# Antibody recognition of ribosomal protein bS20

The target was bS20, a protein of the small subunit of the bacterial ribosome. The site was largely helical and rich in charged side chains, interspersed with hydrophobic ones. All structures and binding effects described here were computed rather than measured, and may be mistaken.

Target sequence: MPIIKSAIKRARQNTVRRSRRQPYKTHMKTMMRKMVDLTNEGKKDEAAKLLPSVYKTIDTAAKKNIIHPKNAARKKSRMAKLIAK

Starting antibody Fv: VH: QVQLVQSGAEVKKPGASVKVSCKASGYTSTDYSINWMRQAPGQGLEWMGWIAADNGRTKYADKFQGRVTFTLDTSISTAYMELSRLRSDDTAVYYCARYDEIYNALAYWGQGTLVTVSS VL: DVVMTQSPLSLPVTLGQPASISCRSSQSYDDDDVGQDLHWYLQKPGQSPQLLIYKVSNRYSGVPDRFSGSGSGTDFTLKISRVEAEDVGVYYCMQELNGPRTFGQGTKLEIK

In silico complex, binder last:
Amino acid sequence: MPIIKSAIKRARQNTVRRSRRQPYKTHMKTMMRKMVDLTNEGKKDEAAKLLPSVYKTIDTAAKKNIIHPKNAARKKSRMAKLIAK
Amino acid sequence: QVQLVQSGAEVKKPGASVKVSCKASGYTSTDYSINWMRQAPGQGLEWMGWIAADNGRTKYADKFQGRVTFTLDTSISTAYMELSRLRSDDTAVYYCARYDEIYNALAYWGQGTLVTVSS
Amino acid sequence: DVVMTQSPLSLPVTLGQPASISCRSSQSYDDDDVGQDLHWYLQKPGQSPQLLIYKVSNRYSGVPDRFSGSGSGTDFTLKISRVEAEDVGVYYCMQELNGPRTFGQGTKLEIK
């Protein structure tokens, strides 16, 4: 029983850790998707106003160790390029 | 319910200009862009650019930069595409299309306007 | 510019049989956070293009479930599980990745 009990405890801990990180990852993806959709619609002024918030979500994901800092830099560069000519 | 109705076919000589209209009807948001494509006889689709229906900003494909102009009537319901210095290889069916905000894709297409450029 | 290459360019199919159309892009964002803006259109004879599949795999409103899309990276596929007479026309893939939109050359589907 001790091994089974320990496995149950560890499974619950992993679920809680995953659920705490999922909102940040999901929020980053939602914000990045919104940037793409806005620029595809030709709404670059709205995309430009959104960009600071998108940067914040990407940087927060990096701070929470959901993505690597180099990955965060790449994502921010990609988002900025959407509103460049 | 959304419909895009384009102006009728045109025959032009090389060196002339053509202006194709695209009138939107039905319930629409003011945030949709109007995209322009063309299709030469027996050929595939080619994107020409867009105009933002809400603010009039334009994006032109590099191939058409300097020869094409998109405009909007003050009524948001009609977009125009003007192509200048026409050549015989500009003979094509020209389409306008509108973005569907729910699906974020070009879902509404006009019926097409045949422009024939012949010497 | 991103080049979209379709195969086959001509696709004769017997009614009721499956059909498969391939679309390959010359580049893509290898980033699964935003998905890929790869769409499929059908242009029936004498008609304007109509949207079938948006964002790789999502059927547009009113599109029968015999149509499906799949793919990732640079390789994408449109499948028709059982071809019907109304499916005749030219199929185009189109991408909206990072700027100019580009179409594949088209695949003409015919019943024979």

The prefixes H: and L: mark the antibody's heavy and light chains, and target residues carry no prefix. Numbering is sequential along each chain.

## 1. Replacements at L:37 and L:96

This mutant combined D to E at position L:37 with E to R at position L:96. Both original residues hydrogen-bonded to N40, and L:D37 also formed a salt bridge with R33, close to the target's like-charged D37.

It ranked worse than the starting design and could not be placed reliably. Lengthening one acid and reversing the other's charge may have disturbed the bonding around N40.

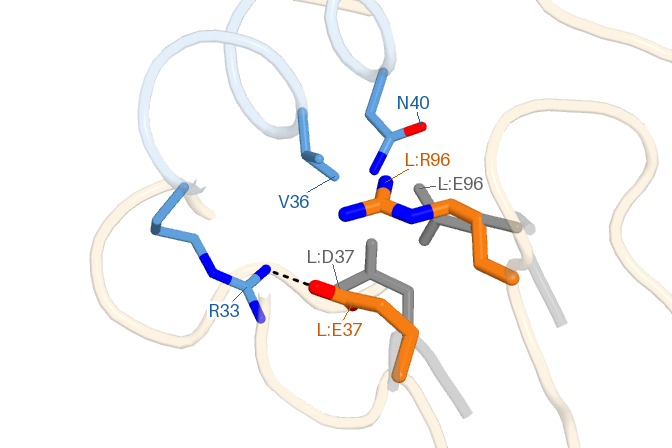
D to E at L:37 and E to R at L:96 near R33, V36 and N40, with old side chains gray, new ones orange and target residues blue. The close-ups each come from a single predicted structure, whose polar contacts are dashed; the text follows the consensus of the predictions, so the two can differ.

## 2. Replacements at H:99, L:34 and L:96

The replacements were Y to G at position H:99, V to Y at L:34 and E to D at L:96. The tyrosine had rested against N40 and E41, the valine against M32 and V36, and the glutamate against N40.

The combination was predicted to be damaging, and its pose was uncertain. Losing the aromatic ring at H:99 was one plausible cost.

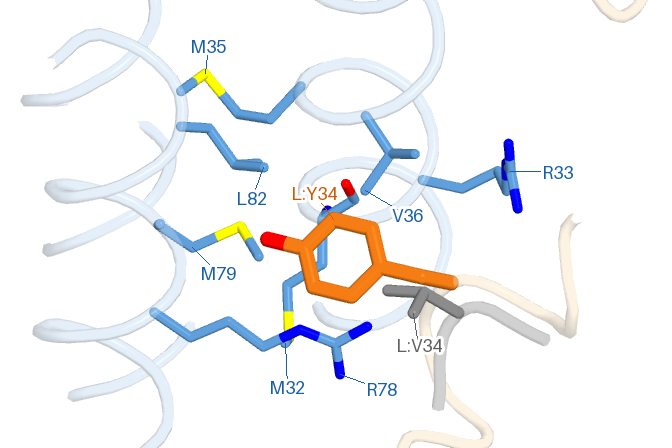
V to Y at L:34, overlaid on the earlier pose near M32, R33 and V36.

## 3. Replacements at H:33, L:34 and L:97

S to T at position H:33 accompanied V to P at L:34 and L to F at L:97. The serine had bonded to the E41 backbone and the valine's backbone to R33, while the leucine had no stable contact.

Weaker binding was predicted, with no dependable pose. Proline, which lacks an amide hydrogen, may have distorted its loop.

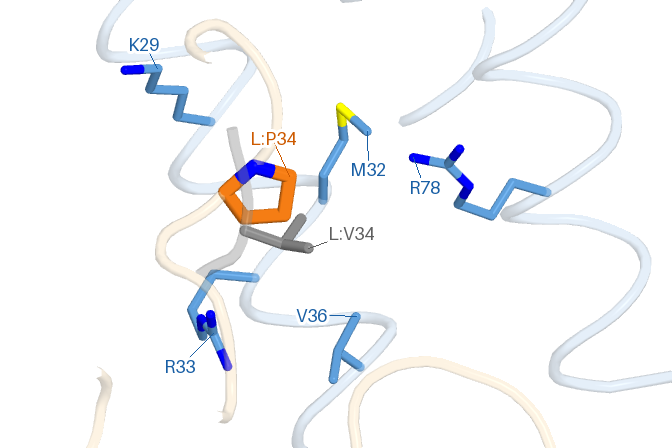
V to P at L:34 near M32, R33 and V36.

## 4. Replacements at L:29 and L:101

Y to F at position L:29 altered a ring lying against R78, and R to Q at L:101 altered a hydrogen-bond partner of the N40 backbone.

The mutant ranked worse. Its geometry was unresolved, though glutamine may have been too short to keep that bond.

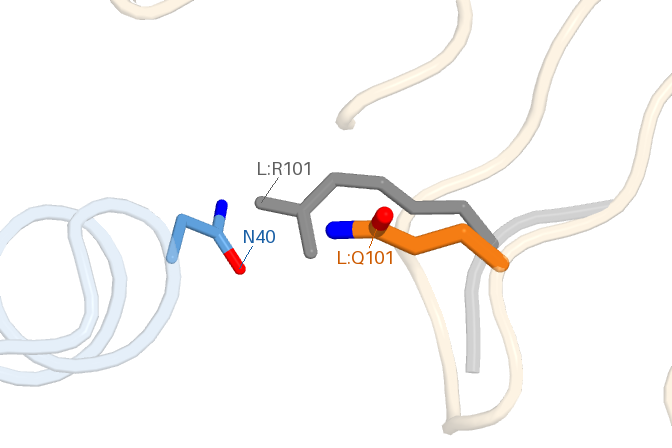
R to Q at L:101, overlaid on the earlier pose beside N40.

## 5. Replacements at H:33 and L:37

S to I at position H:33 was paired with D to E at L:37. The serine had bonded to E41, and the aspartate to R33 and N40.

The pair was predicted to be damaging, so the starting design remained the best so far. No clear pose emerged, but isoleucine could not have supplied serine's hydroxyl.

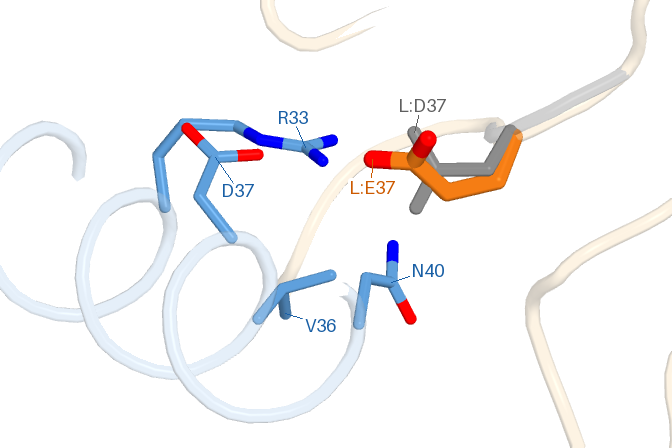
D to E at L:37, overlaid on the earlier pose near target R33, D37 and N40.

## 6. Replacements at H:33 and L:99

Here S to T at position H:33 came with G to S at L:99. Only the old serine had a steady contact, with the E41 backbone.

The mutant ranked better and became the best design so far. H:T33 kept the hydrogen bond and also packed against E41, while L:S99 found no lasting partner. Elsewhere, gains included a salt bridge from H:E101 to K43, although L:Y29 left R78. Threonine's added methyl may have improved the fit, but its effect was not isolated.

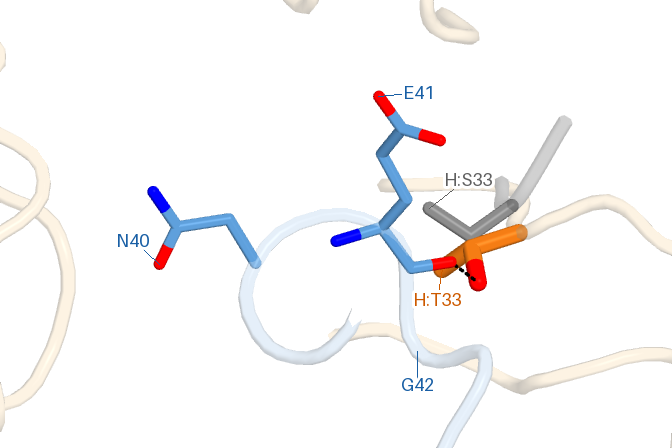
S to T at H:33 beside N40, E41 and G42.

## 7. Replacements at H:55 and L:98

N to E at position H:55 changed a residue grazing D45, and N to W at L:98 changed one hydrogen-bonded to K85.

This mutant was predicted to bind more weakly. Without a trustworthy pose, repulsion from D45 and crowding by tryptophan remained conjectures.

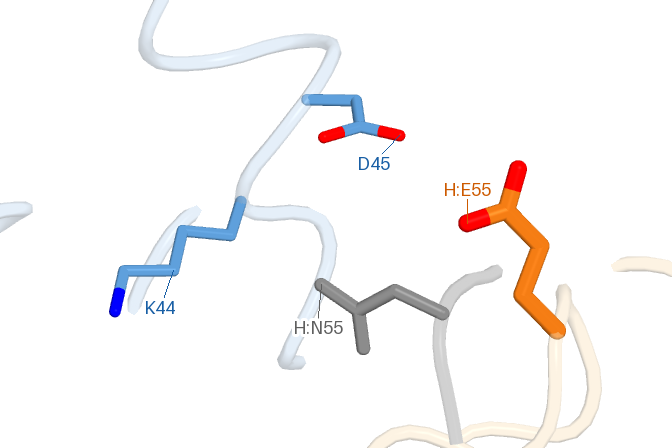
N to E at H:55 near K44 and D45.

## 8. Replacements at H:32 and H:33

Y to H at position H:32 was combined with T to S at H:33. The tyrosine had no regular partner, whereas the threonine bonded to and leaned on E41.

The result ranked worse and had no reliable placement. Loss of threonine's packing may have contributed.

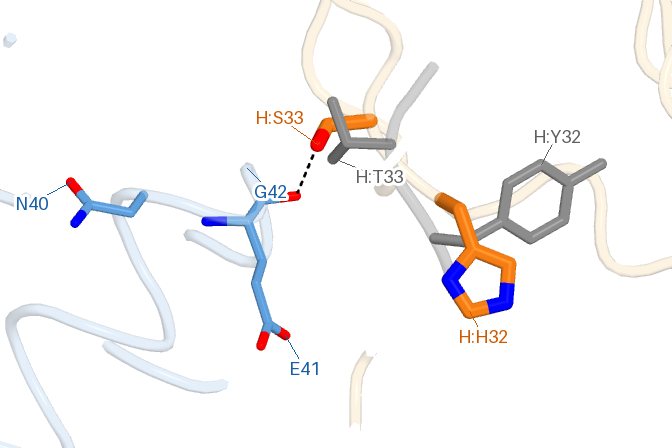
Y to H at H:32 and T to S at H:33 near N40, E41 and G42.

## 9. Replacements at H:33, L:31 and L:35

T to S at position H:33, against E41, was joined by D to E at L:31 and G to W at L:35, which had brushed R78 and R33 respectively.

Much weaker binding was predicted. The pose was uncertain, but tryptophan may have been too large for the glycine's place.

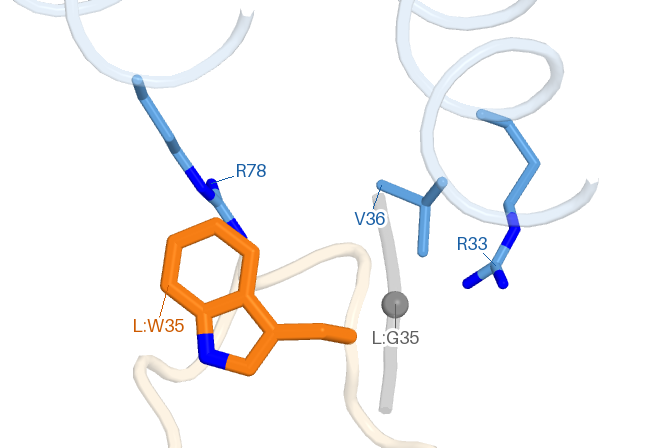
G to W at L:35, overlaid on the earlier pose near R33, V36 and R78.

## 10. Replacements at H:33 and L:33

This mutant carried T to H at position H:33 and D to I at L:33. The threonine had engaged E41, and the aspartate had touched M32 and paired with K75.

It ranked far worse. No pose could be trusted, though a lost salt bridge and extra bulk beside E41 were plausible causes.

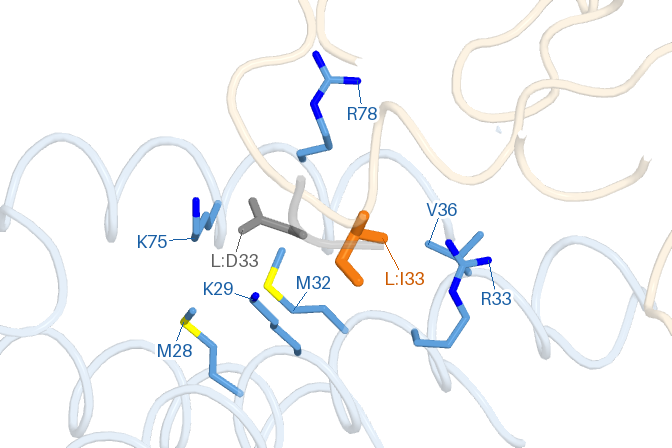
D to I at L:33 near K29, M32 and K75.

## 11. Replacements at H:54 and H:101

D to F at position H:54 replaced an acid near D45, and E to R at H:101 replaced the salt-bridge partner of K43.

The pair was predicted to be severely damaging and gave no settled pose. Reversing a charge while it was paired with K43 may have been costly, as may the added ring.

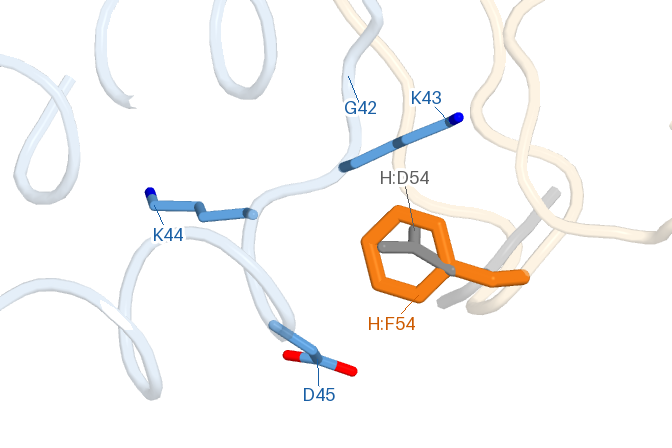
D to F at H:54, overlaid on the earlier pose near K43, K44 and D45.

## 12. Replacements at H:54, L:34 and L:36

The replacements were D to S at position H:54, V to I at L:34 and Q to K at L:36. The aspartate had lain near D45 and the valine against M32, R33 and V36; the glutamine had no consistent contact.

They were predicted to be tolerated, ranking about the same, and were not kept. H:S54 made no steady contact, L:I34 retained M32 packing and a backbone bond to R33, and L:K36 skimmed R33. Reduced repulsion may have offset reduced packing.

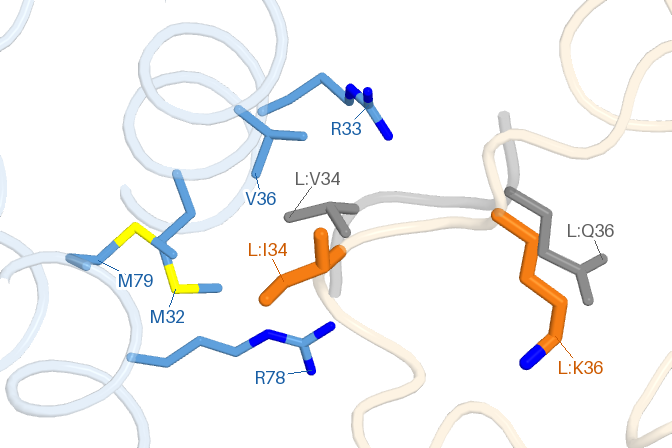
V to I at L:34 and Q to K at L:36 near M32, R33 and V36.

## 13. Replacements at H:52, L:96 and L:101

A to S at position H:52 accompanied E to M at L:96 and R to N at L:101. The alanine had lightly touched G42 and the glutamate N40, while the arginine bonded to the N40 backbone.

The mutant ranked far better and became the best design so far. In a shifted pose, H:S52 packed against G42, the L:M96 backbone bonded to N40, and L:N101 only grazed it. H:T33 moved its hydrogen bond from the E41 backbone to that of N40, H:W50 reached T39, and the H:T58 backbone bonded to K44. Removing the charges beside N40 may have allowed this reseating, although no replacement could be credited alone.

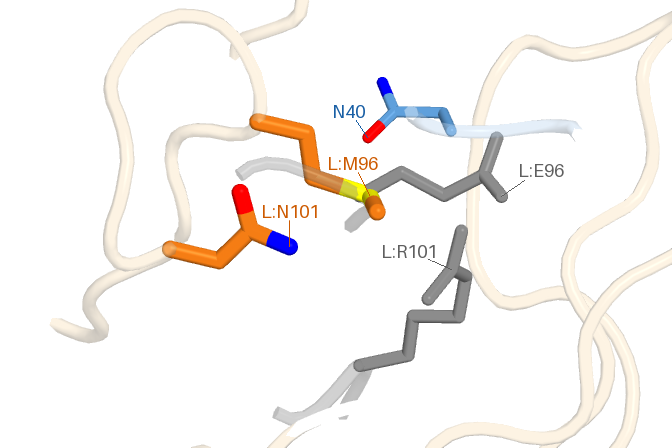
E to M at L:96 and R to N at L:101 beside N40.

## 14. Replacements at H:101 and H:104

E to K at position H:101 was paired with N to R at H:104. The glutamate now lay against the like-charged E41, and the asparagine just reached R33 and D37.

The pair was predicted to be advantageous and was carried forward. H:K101 packed against E41, and H:R104 against R33 despite their shared charge, while L:D32 lost a bond to N71. Because H:101 now faced E41 instead of pairing with K43, a positive charge there plausibly relieved repulsion.

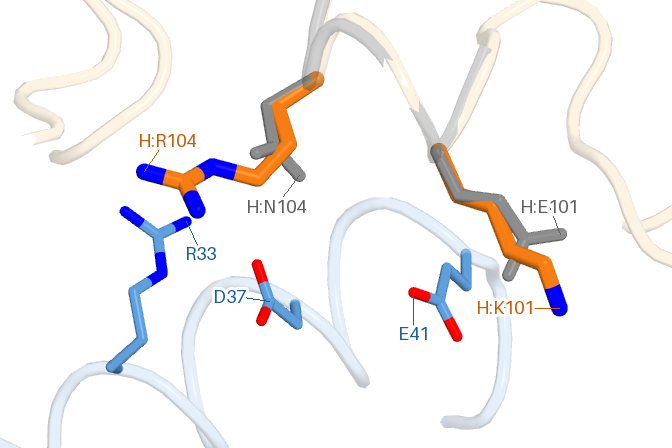
E to K at H:101 and N to R at H:104 near target R33, D37 and E41.

## 15. Replacements at H:32, L:33 and L:97

This mutant combined Y to L at position H:32, D to N at L:33 and L to V at L:97. The tyrosine had grazed E41, the aspartate no longer had a stable partner, and the leucine's backbone bonded to R78.

Predicted binding was about unchanged, and the mutant was not retained. H:L32 had no steady contact, L:N33 brushed R33, and L:V97 lightly met V36, R78 and L82. New heavy-chain hydrogen bonds may have balanced losses such as the H:D31 salt bridge to K43.

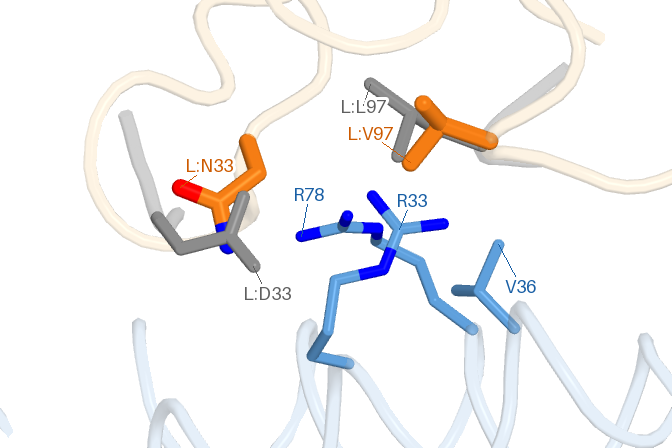
L to V at L:97 and D to N at L:33 near R33, V36 and R78.

## 16. Replacements at H:52, H:59 and H:99

S to G at position H:52 came with K to P at H:59 and Y to M at H:99. The serine had contacted G42, the lysine the backbones of K81 and A84, and the tyrosine N40 and E41.

The mutant ranked far worse. H:M99 kept its packing, but H:G52 scarcely reached G42, H:P59 had no stable contact, and H:T58 lost its bond to K44. Proline may have both removed lysine's bonds and disturbed the neighbouring backbone.

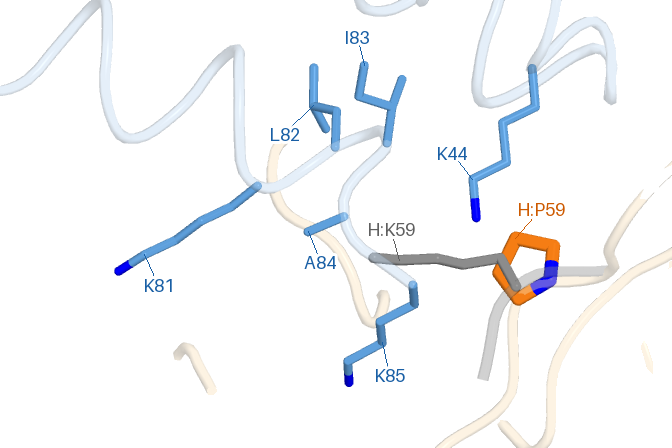
K to P at H:59 near K44, K81 and A84.

## The resulting design and the preferences of the site

Mutant 14 was the best overall and ranked far better than the start. It carried H:T33 and L:S99 from mutant 6, H:S52, L:M96 and L:N101 from mutant 13, and its own H:K101 and H:R104. Its interface was modelled with confidence.

Final antibody Fv: VH: QVQLVQSGAEVKKPGASVKVSCKASGYTSTDYTINWMRQAPGQGLEWMGWISADNGRTKYADKFQGRVTFTLDTSISTAYMELSRLRSDDTAVYYCARYDKIYRALAYWGQGTLVTVSS VL: DVVMTQSPLSLPVTLGQPASISCRSSQSYDDDDVGQDLHWYLQKPGQSPQLLIYKVSNRYSGVPDRFSGSGSGTDFTLKISRVEAEDVGVYYCMQMLNSPNTFGQGTKLEIK

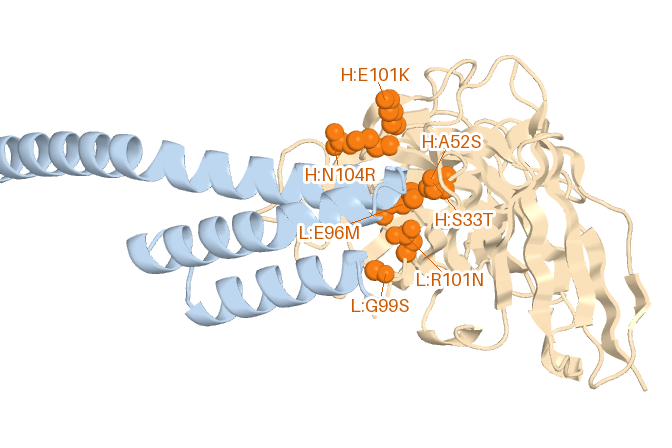
The final complex, with the target pale blue, the binder pale orange and side chains that differ from the start as orange spheres.

The predictions favored a close fit around target residues T39 to K44: small hydroxyl side chains at H:33 and H:52, aromatic packing from H:50 and H:99, and uncharged residues at L:96 and L:101. Around this centre, aspartates at H:31, L:31, L:32 and L:37 paired with K43, K75, R78 and R33 respectively. Basic residues at H:57, H:59 and H:101 met D45, the backbone near the target's C terminus and E41, while H:R104 packed against R33.

The predictions disfavored mutants containing proline at L:34 or H:59, tryptophan at L:35 or L:98, isoleucine or histidine at H:33, or glutamate at L:37. Since every mutant carried several replacements, these preferences were firmer for the combinations than for any single position.